The target is ribose 5-phosphate isomerase from Clostridium.

Target sequence: MVKVDGMYKNDYVKVLSIICRYYGTNENQFYELLKNKEKKFLLLLILKNNNILDNYELINMLGIGSFKKMKSNIKTAEEKFLINSYFRKEYVELEENIKKQID

Starting nanobody, numbered sequentially along the chain: QLQLVESGGGLVQAGGSMRLSCAASGTTGLLFMGWHRQAPGKQRELVAKILDGEISYDDSVKGRFTISRDNTKNTVYLQMNSLKVEDTAVYYCAAISLMDLSNLYWGQGTQVTVSS

The two are predicted to dock like this:
Amino acid sequence: MVKVDGMYKNDYVKVLSIICRYYGTNENQFYELLKNKEKKFLLLLILKNNNILDNYELINMLGIGSFKKMKSNIKTAEEKFLINSYFRKEYVELEENIKKQID
Amino acid sequence: QLQLVESGGGLVQAGGSMRLSCAASGTTGLLFMGWHRQAPGKQRELVAKILDGEISYDDSVKGRFTISRDNTKNTVYLQMNSLKVEDTAVYYCAAISLMDLSNLYWGQGTQVTVSS
Repeated sequence: MVKVDGMYKNDYVKVLSIICRYYGTNENQFYELLKNKEKKFLLLLILKNNNILDNYELINMLGIGSFKKMKSNIKTAEEKFLINSYFRKEYVELEENIKKQID
Repeated sequence: QLQLVESGGGLVQAGGSMRLSCAASGTTGLLFMGWHRQAPGKQRELVAKILDGEISYDDSVKGRFTISRDNTKNTVYLQMNSLKVEDTAVYYCAAISLMDLSNLYWGQGTQVTVSS
């Protein structure tokens, strides 16, 4: 069993908890958020910018798929960010919630 | 009212280096700043960006290009090293202000030409 001791795994758990709370879902239902295609792209970008996607074991635990597929999906999410203002607004709102609670 | 002005382009020999600058005015809070390029007959593509403080690059320029930002001058730079003929393009600065999430702003572009 992995201990939570203030290292990178603490940041991961806090970020996932904040995301679930933001969408009003139970923490054990995070995978349900990834089933929504639009939320999946938004959440991948959020996770990348919070340095969660640097860890191979975390990528596997989240069920994100291969590293190559993840990189392709992140590129798509970045393109959506540049084109879609509603996507940007949701990104900023969620990211501000995370920043406030991680401190 | 965000305005972006690029500078630093020109002609350079393959293997050489060049530094582009993009000065931003009309805001103090930038969510996104990036460099795009458009080669003749090709689509405009993002090559380097700073999104909410995180830097990333297209695979074609990793290890050769470096994006950086000087907040005191509200300016973003693109240092381009080991230039290849394939890097020839018009380079555009783009930005999104935290004060205006509805708009992506573009500079006028600066030509970079890499000769063999």

All structures and binding outcomes described here are computed predictions, not measurements.

## Variant 1

L51R+L101D is predicted to bind far more weakly than the starting design, which serves as the reference. Binder L51 in CDR2 rests against target L45, F81 and Y91, while L101 in CDR3 lies against target K89 and V92. The variant has no reliable pose. Charges plausibly suit these largely nonpolar contacts poorly, but the two effects cannot be separated.

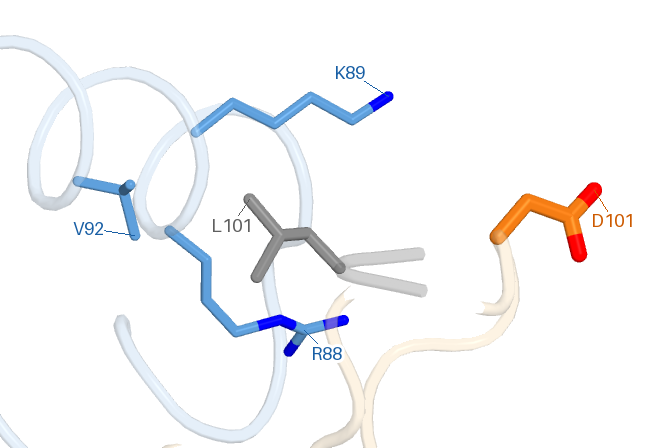
L101D overlaid on the reference pose, with the old side chain gray, the new one orange and target R88, K89 and V92 blue. The close-ups each come from a single predicted structure, whose polar contacts are dashed; some don't hold up in repeat predictions, and the text doesn't count them.

## Variant 2

L51I+L101E is a much poorer predicted binder and cannot be placed with confidence. Isoleucine keeps position 51 hydrophobic but branches nearer the backbone, which may spoil the fit against target F81 and Y91. Glutamate at 101 could complement target K89, yet offers V92 less nonpolar surface.

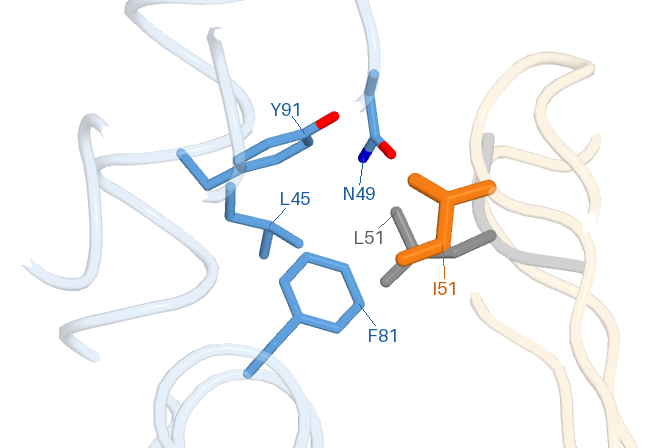
L51I beside target L45, N49, F81 and Y91.

## Variant 3

F32Y+E54S+L104Y is expected to hurt binding. In the reference, binder F32 in CDR1 contacts target L82, E54 contacts target N49, and L104 only grazes target L82 and R88. The mutations add a hydroxyl, remove a charge and add bulk, respectively, but no dependable pose shows which matters.

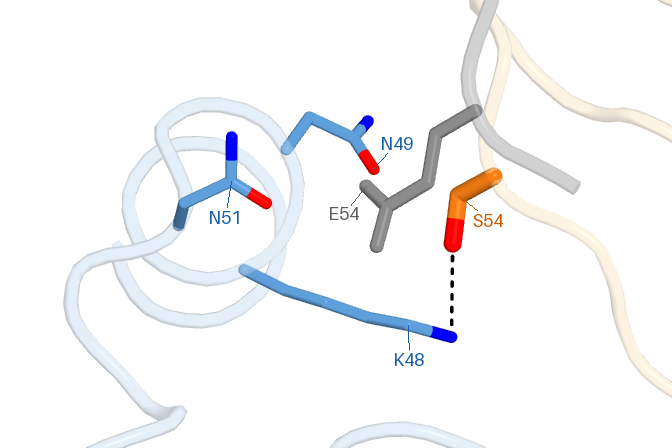
E54S with target K48, N49 and N51.

## Variant 4

F32Y+E54K is predicted to bind more tightly and becomes the reference. Binder Y32 keeps the contact with target L82 and adds F81. Binder K54 still meets target N49, and also lies against K48 and hydrogen-bonds to N51, perhaps through its longer reach. Both mutations add contacts, so neither takes sole credit.

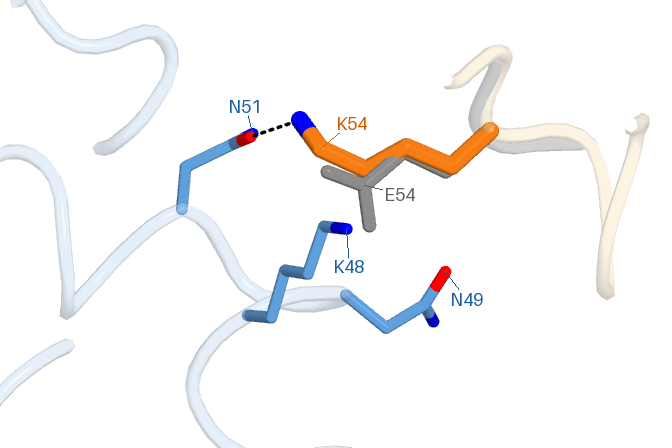
E54K with target K48, N49 and N51.

## Variant 5

With Y32F+S56Y+S102N, predicted binding is much weaker, and no convincing pose emerges. The reversion removes the hydroxyl of binder Y32, and a large ring replaces S56, which only brushes target K48 and E78. Binder S102 hydrogen-bonds to target K89 and has a backbone hydrogen bond with R88, an arrangement that asparagine may disturb.

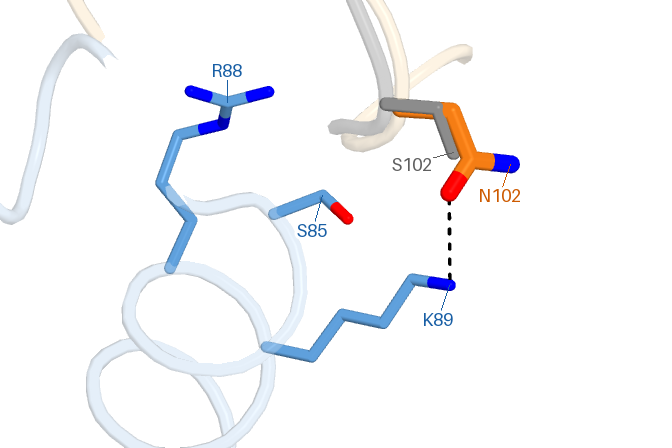
S102N near target S85, R88 and K89.

## Variant 6

L31F+D52E is expected to hurt binding severely. Binder L31 sits against target F81 and V92, while D52 hydrogen-bonds to target N49 and Y91 and forms a salt bridge with K99. Both replacements keep the general chemistry but are larger. Crowding is possible, though the variant's placement is too uncertain to show it.

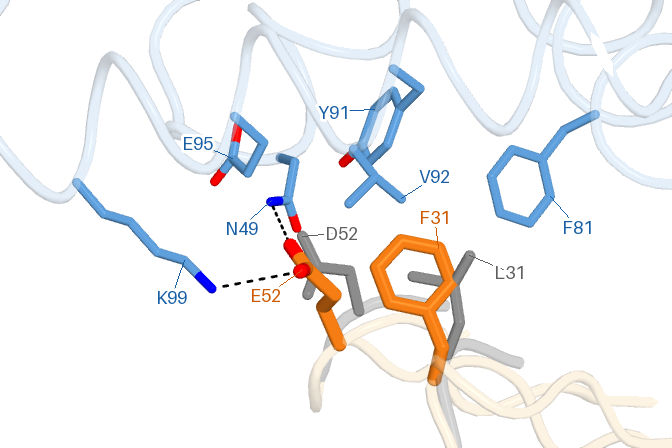
D52E and L31F among target N49, F81, Y91, V92, E95 and K99.

## Variant 7

L51D+I96V makes a far poorer predicted binder, with no reliable pose. Binder L51 and I96 both touch target F81 in the reference, and I96 also meets target R88. A carboxylate at one position and a shorter side chain at the other probably strip hydrophobic cover from the F81 ring.

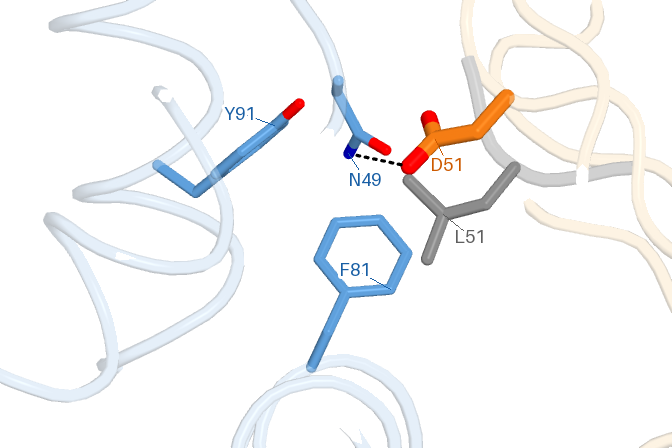
L51D beside target N49, F81 and Y91.

## Variant 8

S102T+N103S+L104F is predicted to bind much more weakly. In this stretch of CDR3, S102 bonds to target R88 and K89, N103 skims target R88, and L104 rests on target L82. Extra branching or bulk might displace the loop, but the variant cannot be positioned well enough to tell.

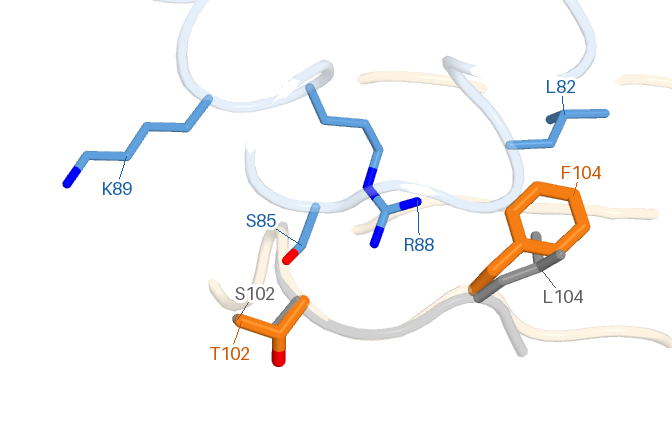
S102T and L104F with target L82, S85, R88 and K89.

## Variant 9

For D52F+L101I, the prediction is far weaker binding and no trustworthy pose. Phenylalanine cannot reproduce the polar bonds from binder D52 to target N49, Y91 and K99. Isoleucine also reshapes the side chain facing target K89 and V92, so either mutation could be responsible.

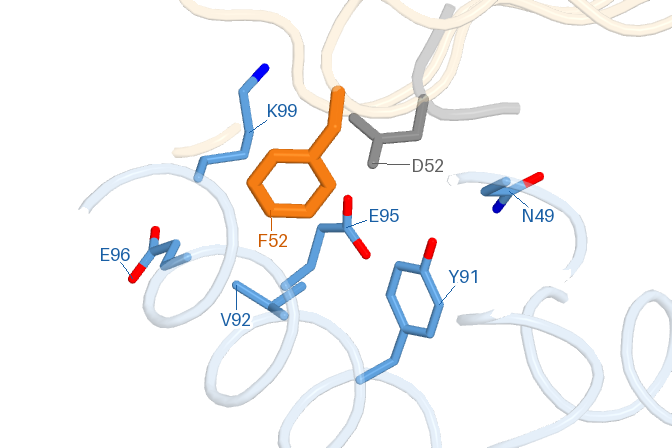
D52F among target N49, Y91, V92, E95, E96 and K99.

## Variant 10

L31V+L51Y+D52H is a much poorer predicted binder. The mutations shrink one binder leucine touching target F81, enlarge another, and remove the charge that pairs with target K99. A mismatch in shape around F81 is plausible, although the new contacts cannot be assigned.

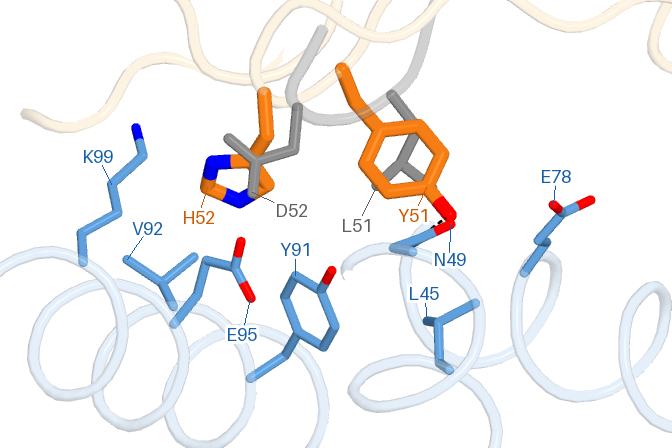
D52H and L51Y with target L45, N49, E78, Y91, V92, E95 and K99.

## Variant 11

K54Y+N103W+L104H is expected to hurt greatly, and its pose is unresolved. It replaces the binder lysine that reaches target K48, N49 and N51 and the leucine that covers target L82. It also puts a bulky ring near target R88. Any of the three could contribute.

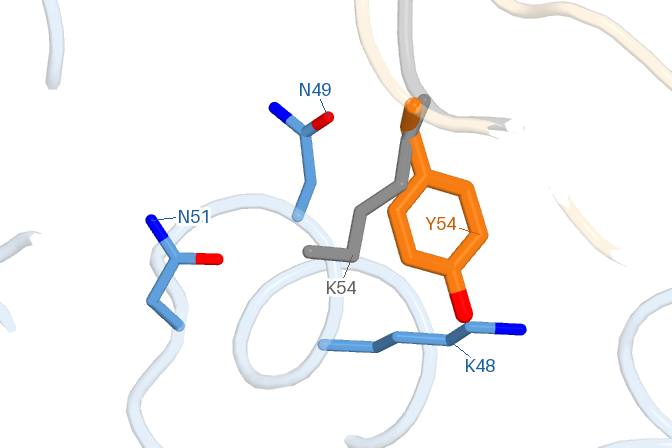
K54Y overlaid on the reference pose, with target K48, N49 and N51.

## Variant 12

Y32F+L101A is predicted to bind far more weakly, again without a dependable pose. Alanine lacks most of the side chain that binder L101 lays against target K89 and V92. Lost packing is a likely cause, but reverting binder Y32, which contacts target F81 and L82, may add to it.

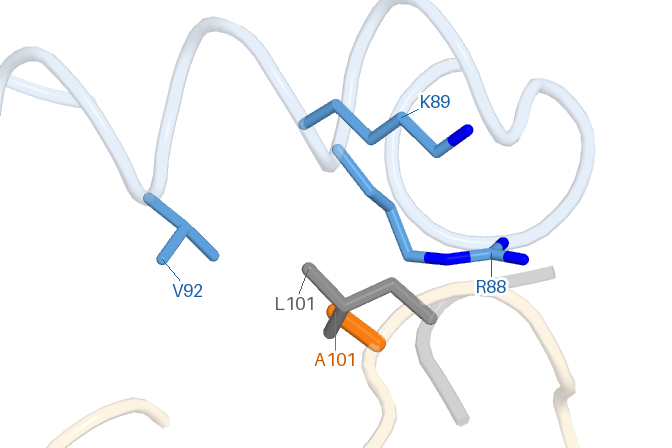
L101A near target R88, K89 and V92.

## Variant 13

Y32P+L101D gives a far poorer predicted binder that cannot be reliably placed. Proline removes the ring facing target F81 and L82 and constrains the CDR1 backbone. Aspartate puts a short, charged group where leucine meets target V92. Two hydrophobic contacts are therefore probably lost together.

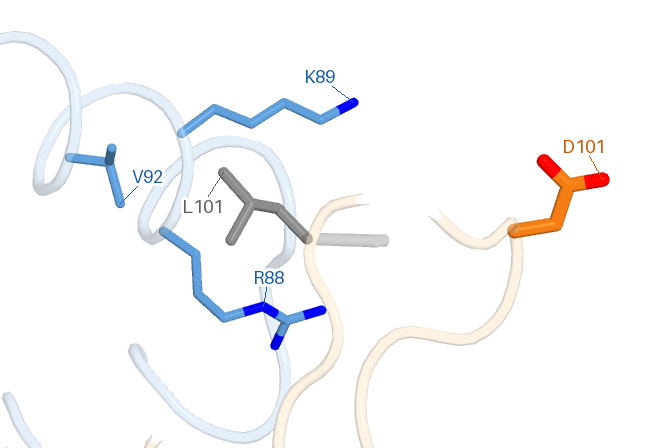
L101D superimposed on the reference pose, with target R88, K89 and V92.

## Variant 14

G29S+I55P+S102D is expected to help, and all three mutations join the reference. Binder D102 keeps the backbone hydrogen bond with target R88, gains a hydrogen bond to S85, and replaces the hydrogen bond to K89 with a salt bridge. An acid appears to suit this basic patch, although binder positions 29 and 55, which make no consistent target contact, may act through loop shape. Elsewhere, binder L51 regains contact with target L45, while D52 loses its contacts with target Y91.

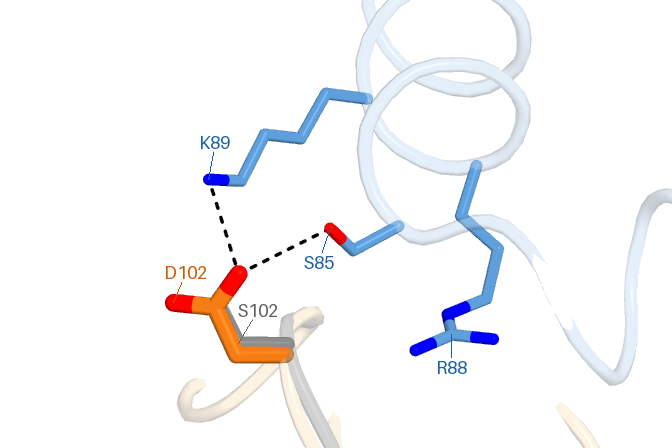
S102D with target S85, R88 and K89.

## Variant 15

L31F+K49R+D102P leaves predicted binding essentially unchanged, so the reference stands. Binder F31 adds target Y91 and E95 to its contacts, and R49 keeps the salt bridge to target E78 while hydrogen-bonding to target N49. Binder P102 gives up the bonds to target S85 and K89, and L101 loses its backbone bond with target R88. Gains, including a few elsewhere, may offset these losses. L31F, also present in variant 6, is thus tolerated in this setting.

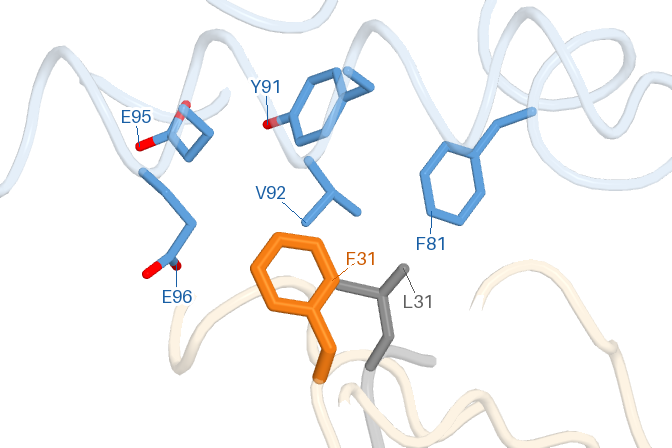
L31F among target F81, Y91, V92, E95 and E96.

## Variant 16

L31M+K54H+L101M is a poorer predicted binder. Binder H54 retains the contacts with target N49, M101 retains those with target R88, K89 and V92, and M31 even adds target Y91. The contacts do not explain the decline, though methionine's flexibility may carry a cost.

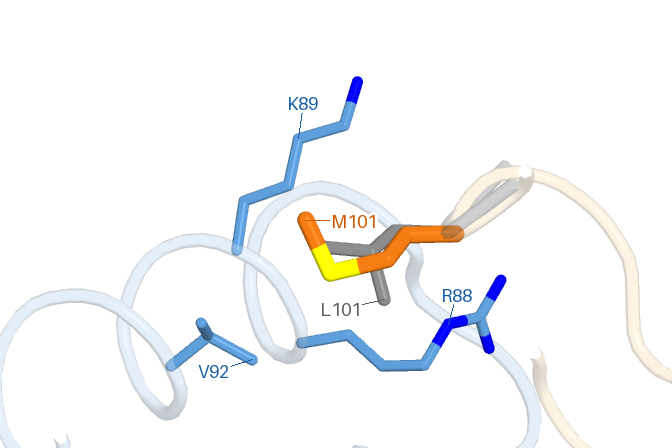
L101M beside target R88, K89 and V92.

## Variant 17

D52G+I96L is predicted to bind more weakly. Binder G52 loses the salt bridge to target K99, L96 still meets target F81 and R88, and L31 loses contact with target V92. A looser CDR2 or the altered shape at 96 may shift the neighboring packing.

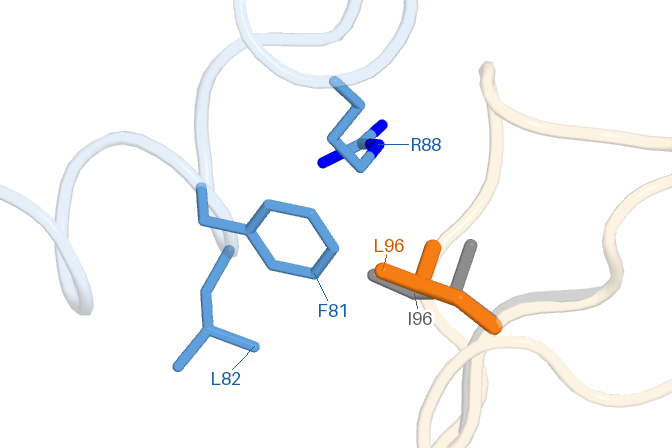
I96L with target F81, L82 and R88.

## Variant 18

D52N+M99S is a better predicted binder and becomes the reference. Binder N52 only grazes target N49, Y91 and E95, giving up the K99 salt bridge but also removing a negative charge near E95. Adjacent binder L51 gains packing and a backbone hydrogen bond with target N49. Reduced repulsion may let CDR2 settle, although other variants lacking this charge fare worse. Binder position 99 has no consistent target contact before or after, but an indirect contribution remains possible.

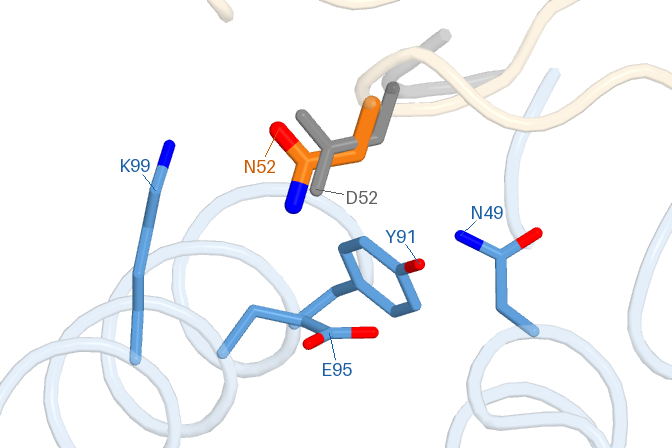
D52N near target N49, Y91, E95 and K99.

## Variant 19

L31Y+L51S+L98I is expected to hurt substantially. Binder L51 contacts target L45, N49, F81 and Y91, whereas S51 scarcely reaches F81. Binder I98 largely loses leucine's contact with target V92, and K54 loses contacts with target K48 and N49. Because binder Y31 still meets target F81 and V92, lost packing at 51 is the likeliest cause, though it is not isolated.

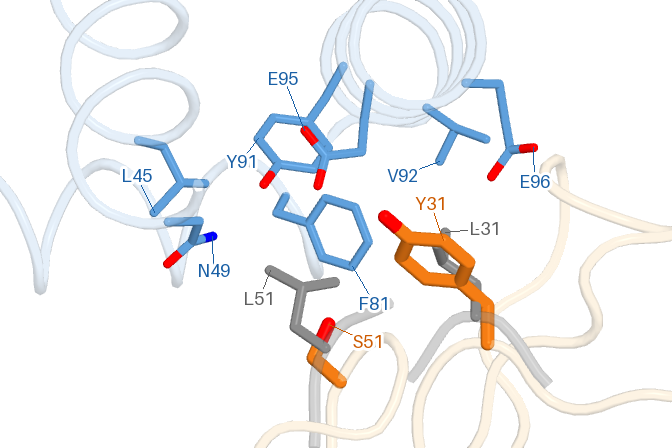
L31Y and L51S with target L45, N49, F81, Y91, V92, E95 and E96.

## Final design

The best design is variant 18, carrying G29S+F32Y+D52N+E54K+I55P+M99S+S102D. It is predicted to bind far more tightly than the start, with moderate confidence in the modelled interface.

Final sequence: QLQLVESGGGLVQAGGSMRLSCAASGTTSLLYMGWHRQAPGKQRELVAKILNGKPSYDDSVKGRFTISRDNTKNTVYLQMNSLKVEDTAVYYCAAISLSDLDNLYWGQGTQVTVSS

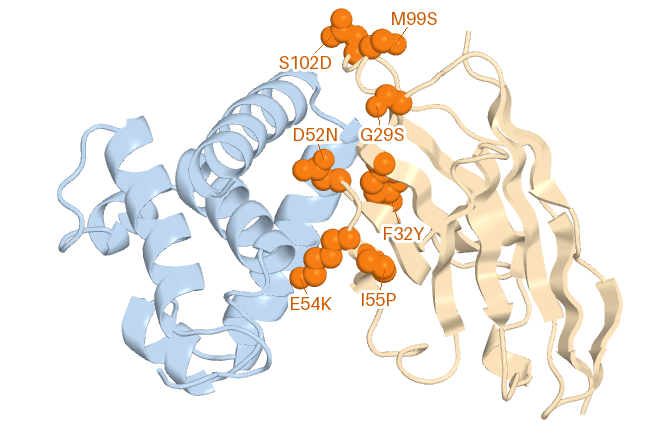
The final complex, with the target pale blue, the binder pale orange and side chains that differ from the start as orange spheres.

## What the target favors

The predictions favor hydrophobic cover for the helical surface around target F81, L82, Y91 and V92, supplied by binder L31, Y32, L51, I96, L98, L101 and L104. Around it, they favor complementary polar groups: binder D102 beside target S85 and K89, K54 reaching target N51, and neutral N52 near target E95. Binder K49, D58 and D59 form salt bridges with target E78, K75 and K71, respectively.

Every variant combines mutations, so preferences at single positions remain inferences. Still, every variant replacing binder L51, L101, I96 or L104 is a poorer predicted binder, even when the substitution is conservative. The predictions favor keeping these aliphatic side chains, avoiding charged or small residues at 51 and 101, and avoiding glycine or larger side chains at 52.